# Fitting an antibody to a mucin's CTCK domain

How does an antibody grip a surface that mixes positive charges, exposed backbone and greasy side chains? Each needs a different partner to replace the water it loses on binding. That is the problem posed by this site on the CTCK domain of rat intestinal mucin-like protein.

Target sequence: CSAIPVMKEISYNGCAKNISMNFCAGSCGTFAMYSAQAQDLDHGCSCCREERTSVRMVSLDCPDGSKLSHSYTHIESCLCQGTVCE

Starting antibody Fv: VH: QVQLVQSGAEVKKPGASVKVSCKASGYTFTDADIHWVRQAPGQGLEWMGYIDPLTGSTKYNEKFRGKATMTSDTSASTAYMELSSLRSDDTAVYYCARESPYIIAPVYWGQGTTVTVSS VL: DIVMTQSPSTLSASVGDRVTITCKASQDIRDWLAWYQQKPGKAPKLLISDATKLQSGVPSRFSGSGSGTEFTLTISSLQPDDFATYFCQQYYSTVETFGQGTKLEIK

Backbone model:
């Protein structure tokens, strides 16, 4: 589970910019085991998700030669996090 | 501690070319555009253009189209600006500058490179 | 290109004075305006971004105001370190431009 950089186009209101954006990817562990307390199988699940984020800004280039400001959530790091098994 | 360190001063004759370098450190080089700004002796600041190190895309002030060529080398974290067919009125200090992910205006500036064109 | 016009071109003042520098844009640039300070032989230093946002490490005696086409840099109580040349810059257009500069000199 790690933050992987990818080039992605942000597009909004006809204006656009290519940026390097992180996404979380990778395997996280799951298990199932008998629990005497539950008197049934107990399950543990985890997902690869954002650990730290920040708000960043990017200027998008518009066809008319102006710029458009756009805020987005940047993923700084990723970690396997516990979640409800579905 | 973002740093932009530029190459040293250059003295050139008319008709020559010069390539100024701008080495970046303290951040991911492809995260921000690199701007080039000129300042002739006793004059104000003049925006020359920028390069996006992620894509290699450039935008030029039309005054410098054909005069200036901006490139980058991501493996060296270095931007370059080459001036061709130098004339005496190309004598100036040339700055590189970069934006931050939080401030779109150029925040971090190199120390400047003096290019002198004289016969 | 968006023309940025500063006034005055030169300003003489004394330590402790309140000074005001104006920048006019030839068209609406919203708040996409920065102010820089430059001392001889040095690179410009960003003071204010987005017309009003004071940069970290810049003394609070500096302030910016305005939007659209008219912008002002104010120094509330001038210090010896403030004698320099000041530039405005628009970055609303993909073709960016600077004002011609205002030289602030000691009287």
């Amino acid at each position: 589970c790690s933050a992987i950089p990818v080039m992605k186009e942000i597009s909004y209101n006809g204006c656009a910019k290519n940026i390097s954006m992180n996404f979380c990817a990778g395997s996280c562990g799951t298990f199932a085991m008998y629990s005497a307390q539950a008197q049934d199988l107990d399950h543990g699940c985890s997902c690869c998700r954002e650990e730290r984020t920040s708000v960043r800004m990017v200027s998008l280039d518009c066809p008319d030669g102006s710029k458009l400001s756009h805020s987005y959530t940047h993923i700084e790091s990723c970690l396997c996090q516990g979640t409800v098994c579905e | 501690q973002v740093q932009l360190v530029q190459s040293g001063a250059e003295v050139k004759k008319p008709g020559a070319s010069v390539k100024v370098s701008c080495k970046a450190s303290g951040y991911t080089f492809t995260d921000a555009d690199i701007h080039w700004v000129r300042q002739a002796p006793g004059q104000g600041l003049e925006w020359m253009g920028y390069i996006d190190p992620l894509t290699g895309s450039t935008k030029y002030n039309e005054k410098f189209r054909g005069k200036a060529t901006m490139t980058s080398d991501t493996s060296a974290s270095t931007a370059y600006m080459e001036l061709s067919s130098l004339r005496s009125d190309d004598t100036a200090v040339y700055y590189c500058a970069r934006e931050s992910p939080y401030i779109i205006a150029p925040v971090y500036w190199g120390q400047g490179t003096t290019v002198t064109v004289s016969s | 290109d968006i023309v940025m016009t500063q006034s005055p071109s030169t300003l003489s003042a004394s330590v402790g004075d309140r000074v005001t520098i104006t920048c006019k844009a030839s068209q609406d640039i919203r708040d996409w305006l920065a102010w820089y300070q430059q001392k001889p032989g040095k690179a410009p230093k960003l003071l204010i971004s987005d017309a009003t946002k004071l940069q970290s490490g810049v003394p609070s005696r500096f302030s910016g105001s305005g939007s659209g086409t008219e912008f002002t840099l104010t120094i509330s109580s001038l210090q010896p370190d403030d004698f320099a040349t000041y530039f405005c810059q628009q970055y609303y257009s993909t073709v960016e431009t600077f004002g011609q500069g205002t030289k602030l000199e000691i009287k």

All structures and binding outcomes here come from computation, not measurement. Numbering runs sequentially along each chain. Each round mutates the current lead, the best design so far.

## The heavy chain's nonpolar contacts

Round 1. Problem: Heavy Leu54 rests against target Met7, Asn18, Ile19 and Ser20, while heavy Ile104 touches target Ser59. What does heavy L54F+I104V do?

Solution: Predicted affinity falls, and the starting design stays. No reliable bound arrangement emerges, so contacts cannot explain the loss.

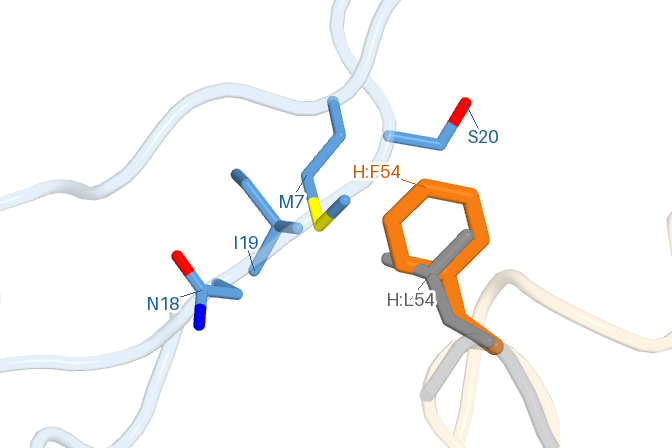
Heavy L54F, with the old side chain gray, the new one orange, and target Met7, Asn18, Ile19 and Ser20 blue. Each close-up shows one of several predicted models, with close polar atoms joined by dashes; the description keeps to bonds found in a majority of the models.

Round 2. Problem: How does heavy L54F fare alone against the same patch?

Solution: It too is expected to reduce affinity and is dropped. Phenylalanine keeps target Met7, Ile19 and Ser20 but loses Asn18, and light-chain contacts with target Asp61 and Gly65 slip. The flat ring may seat the antibody less comfortably than leucine.

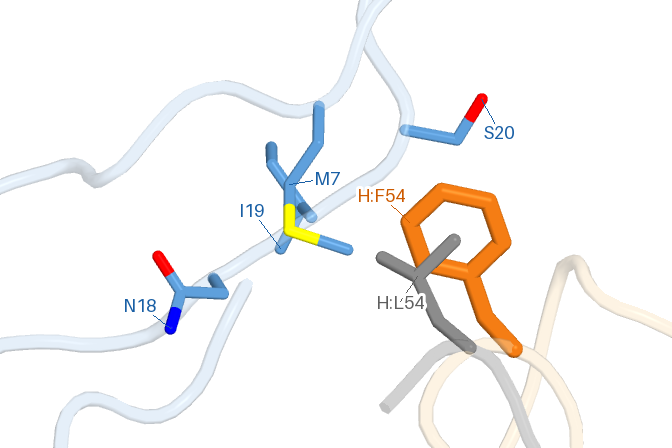
Heavy L54F beside target Met7, Asn18, Ile19 and Ser20.

## The light chain along the target backbone

Round 3. Problem: Light Tyr92 leans on target Ser66 and shares a backbone hydrogen bond with target Lys67. What follows from light Y92Q?

Solution: Predicted affinity is about level, and the current lead stands. The Ser66 contact goes and others rearrange, but the backbone bond survives, which may explain the tolerance.

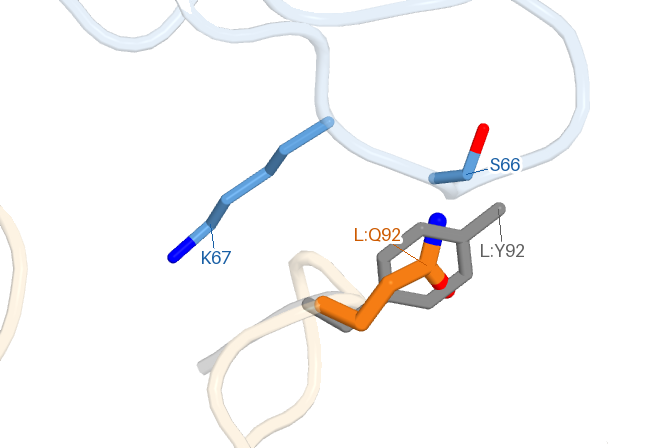
Light Y92Q with target Ser66 and Lys67.

Round 4. Problem: Light Trp32 covers target Ser59, Lys67, Leu68 and Ser69. Light Thr94 touches target Asp61 and Lys67 and hydrogen-bonds to the Gly65 backbone. What about light W32E+T94Y?

Solution: Predicted affinity falls sharply, and the pair is discarded. The complex cannot be modelled with confidence. Losing tryptophan's broad face is a plausible cause, but neither mutation is isolated.

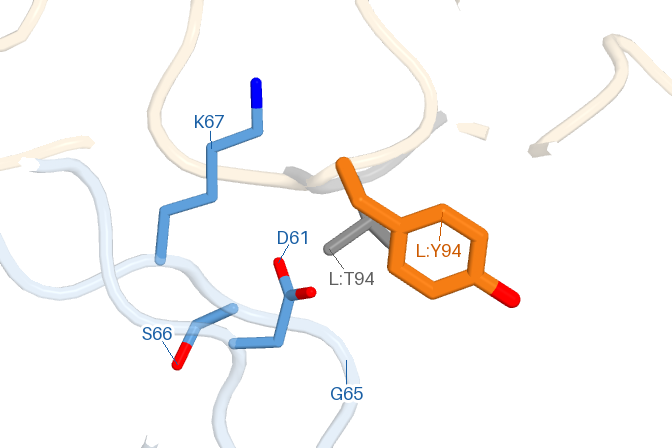
Light T94Y near target Asp61, Gly65, Ser66 and Lys67.

## Heavy CDR3 against the strands

Round 5. Problem: Heavy Ile104 contacts only target Ser59. Does switching to its isomer, with heavy I104L, matter?

Solution: Predicted affinity rises, making this the current lead. Leucine reaches target Met57, Val58 and Ser69 as well as Ser59. Branching farther from the backbone probably lets the same nonpolar bulk lie more snugly across the strands.

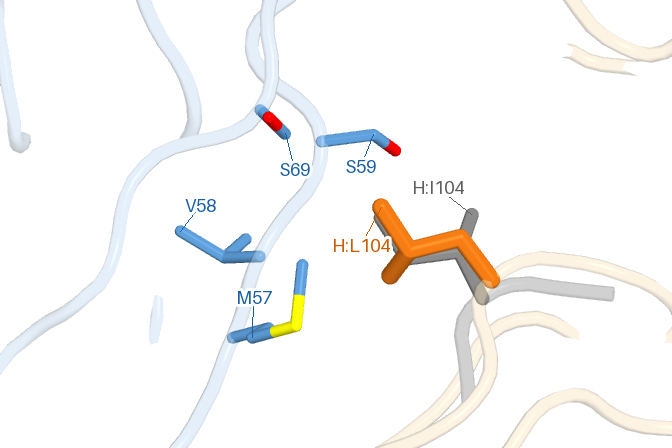
Heavy I104L among target Met57, Val58, Ser59 and Ser69.

Round 6. Problem: Heavy Pro101 lies against target Arg56 and pairs backbone to backbone with target Met57. What does heavy P101Y bring?

Solution: It is expected to enhance affinity and joins the current lead. Tyrosine has the same partners, so the contacts leave the gain unexplained. An aromatic ring might suit arginine's flat, charged end, or removing proline might relax the loop.

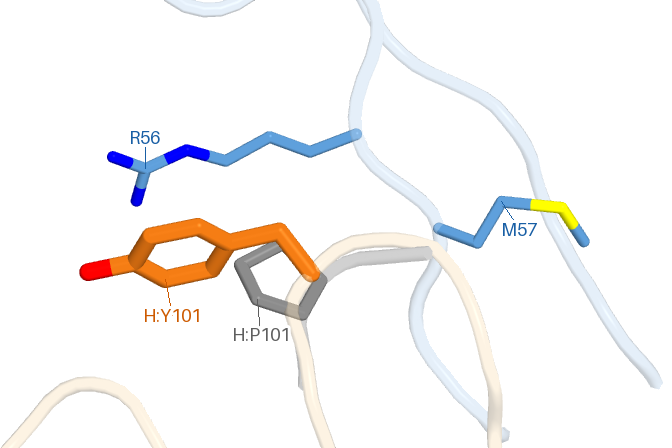
Heavy P101Y beside target Arg56 and Met57.

## Around target Lys67 and Lys17

Round 7. Problem: Light Trp32 spans target Ser59 and Lys67 through Ser69, and light Ser93 hydrogen-bonds to the target Gly65 backbone. How does light W32D+S93N fare?

Solution: Predicted affinity falls, so neither is kept. Light Asp32 merely grazes target Lys67, and light Asn93 only brushes target Gly65 through Lys67. Lost packing and lost hydrogen bonding could both contribute.

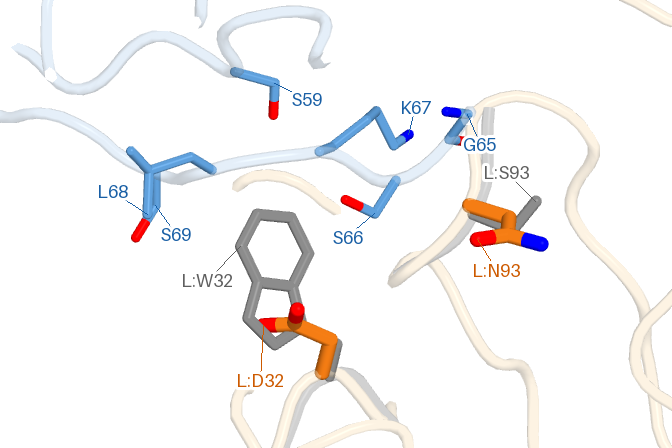
Light W32D+S93N with target Ser59 and Gly65 through Ser69.

Round 8. Problem: The backbone of light Tyr91 hydrogen-bonds to target Lys67, while light Ser93 bonds to target Gly65. What happens with light Y91W+S93R?

Solution: A large fall in predicted affinity rules the pair out. Light Trp91 scarcely reaches Lys67. Light Arg93 gains a salt bridge and hydrogen bond to target Asp64 and touches Gly65 and Ser66, but heavy Leu104 loses target Met57 and Val58. The added bulk may shift the antibody, costing more than the new bridge repays.

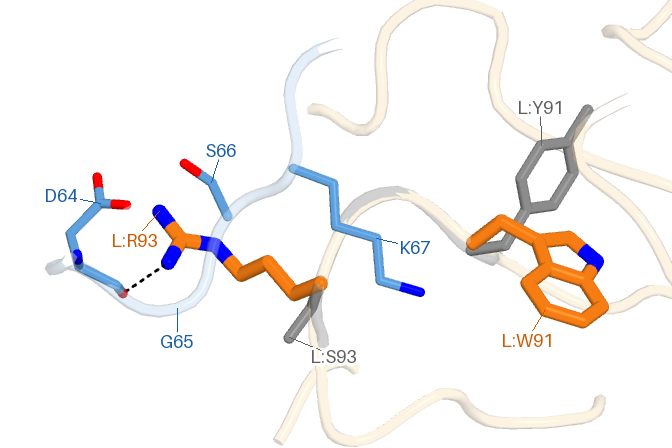
Light Y91W+S93R near target Asp64 through Lys67.

Round 9. Problem: Heavy Asp33 forms a salt bridge with target Lys17, and light Tyr92 meets target Ser66 and Lys67. What is the effect of heavy D33Q + light Y92L?

Solution: Predicted affinity hardly moves, and the current lead stays. Light Leu92 preserves tyrosine's contacts, while heavy Gln33 barely meets Lys17. That bridge may be dispensable, or its loss offset, perhaps by a new bond from light Arg30 to the target Lys67 backbone.

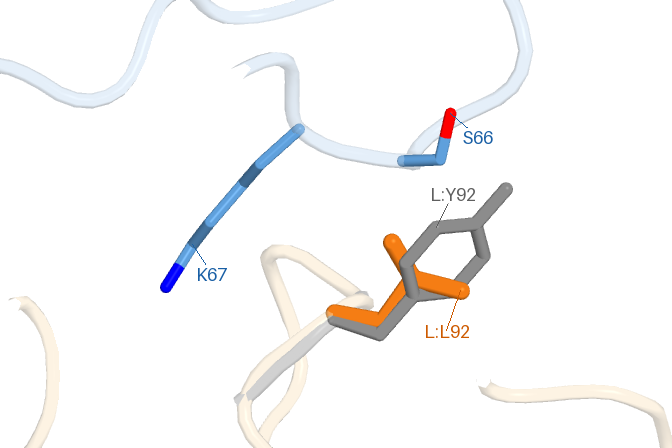
Light Y92L beside target Ser66 and Lys67.

Round 10. Problem: Light Tyr92 contacts target Ser66 and Lys67, and light Thr94 contacts target Asp61, Gly65 and Lys67. Where does light Y92N+T94Y take the design?

Solution: The pair is expected to reduce affinity and is set aside. Both positions keep their backbone pairing, and light Tyr94 adds a bond to the target Cys62 backbone. However, their packing against Ser66 and Lys67 disappears, as does threonine's side-chain bond to Gly65. These losses may outweigh the addition.

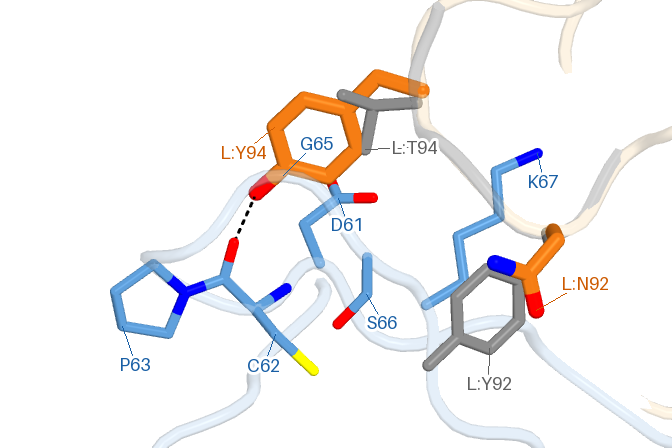
Light Y92N+T94Y with target Asp61 through Pro63 and Gly65 through Lys67.

## The heavy chain at target Arg56 and Lys17

Round 11. Problem: Heavy Asp31 makes a salt bridge with target Arg56. What does heavy D31Q change?

Solution: Predicted affinity falls, so aspartate remains. Glutamine still hydrogen-bonds to Arg56, suggesting that a neutral partner cannot replace the charge attraction here.

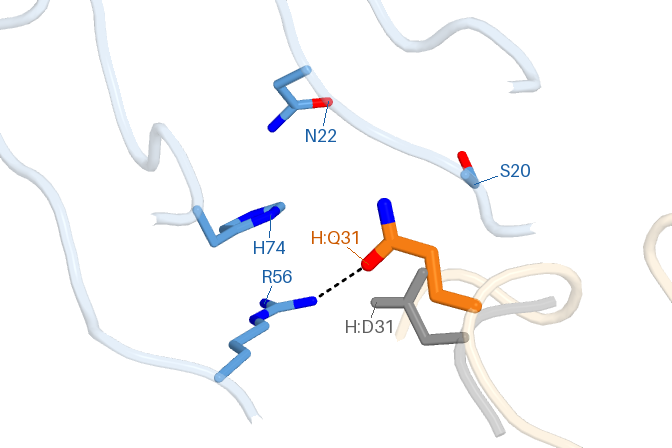
Heavy D31Q amid target Ser20, Asn22, Arg56 and His74.

Round 12. Problem: Heavy Tyr101 engages target Arg56 and Met57, while heavy Leu104 covers target Met57 through Ser59 and Ser69. What comes of heavy Y101P+L104V?

Solution: Predicted affinity falls steeply, and the current lead holds. Proline keeps tyrosine's partners, but valine reaches only Ser59. Undoing round 6 and shortening the side chain at heavy 104 probably both cost something.

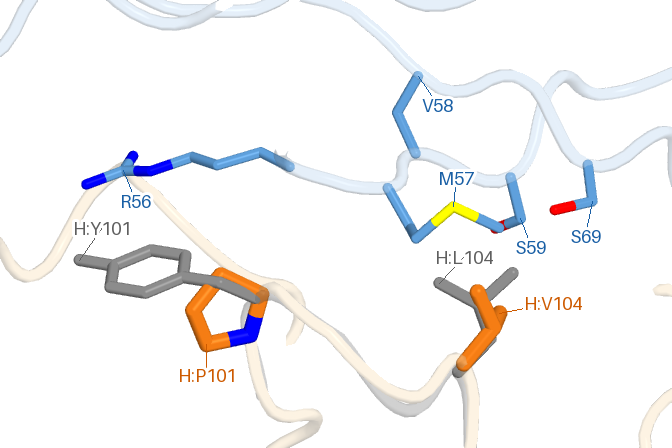
Heavy Y101P+L104V against target Arg56 through Ser59 and Ser69.

Round 13. Problem: Heavy Asp33 pairs with target Lys17, whereas heavy Ser57 has no lasting target contact. How does heavy D33E+S57K compare?

Solution: Predicted affinity rises slightly, and both mutations enter the current lead. Heavy Glu33 keeps the salt bridge, and heavy Lys57 finds no steady partner. Glutamate's longer reach might help, but the contacts do not reveal which mutation matters.

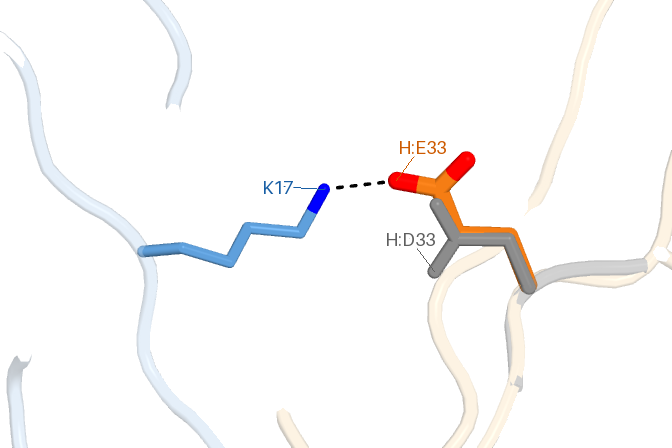
Heavy D33E facing target Lys17.

## The light chain's aromatic surface

Round 14. Problem: Light Trp32 and Tyr92 together cover target Ser59 and Ser66 through Ser69. What results from light W32D+Y92S?

Solution: This is expected to reduce affinity and is not adopted. Light Asp32 only skims target Ser69, and light Ser92 retains just the backbone bond to target Lys67. Since light 92 tolerates some other residues, losing tryptophan is the likelier cause, though it is never tested alone.

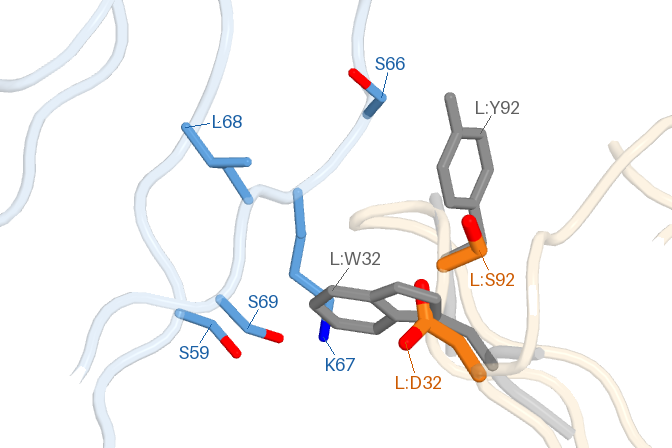
Light W32D+Y92S with target Ser59 and Ser66 through Ser69.

## The whole interface

The best design is the round 13 lead, carrying heavy D33E+S57K+P101Y+I104L and an unchanged light chain. Its predicted affinity is far above the start's, with moderate confidence in the modelled interface.

Final design: VH: QVQLVQSGAEVKKPGASVKVSCKASGYTFTDAEIHWVRQAPGQGLEWMGYIDPLTGKTKYNEKFRGKATMTSDTSASTAYMELSSLRSDDTAVYYCARESYYILAPVYWGQGTTVTVSS VL: DIVMTQSPSTLSASVGDRVTITCKASQDIRDWLAWYQQKPGKAPKLLISDATKLQSGVPSRFSGSGSGTEFTLTISSLQPDDFATYFCQQYYSTVETFGQGTKLEIK

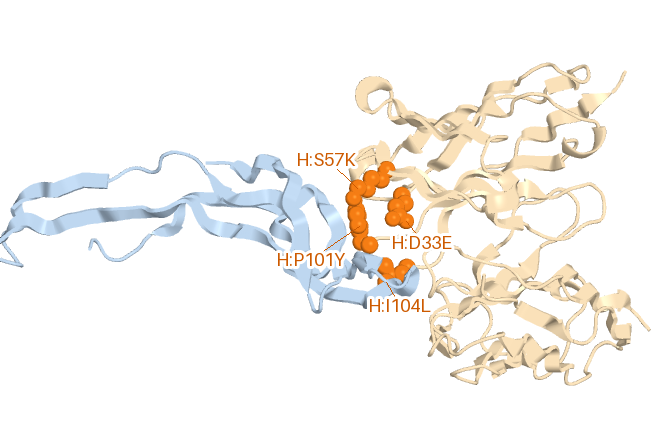
The final complex, with the target pale blue, the antibody pale orange and side chains that differ from the start as orange spheres.

What does this target want? On the heavy chain, the predictions favor leucine at 104 across the strands, tyrosine at 101 against target Arg56, and a negative charge at 31 for that same arginine. They prefer leucine to phenylalanine at heavy 54. Support for heavy Glu33 opposite target Lys17 is weaker, since its slight gain comes together with heavy Lys57.

On the light chain, they favor keeping the broad ring of Trp32 and the small hydroxyl side chains of Ser93 and Thr94 beside target Gly65, although this evidence comes from paired mutations. Light 92 bonds through its backbone and is more forgiving. Light Glu96 bridges to target Lys67 but is untested.

The predictions argue against replacing light Trp32 with an acid, crowding light 91, 93 and 94, neutralizing heavy 31 or shortening heavy 104.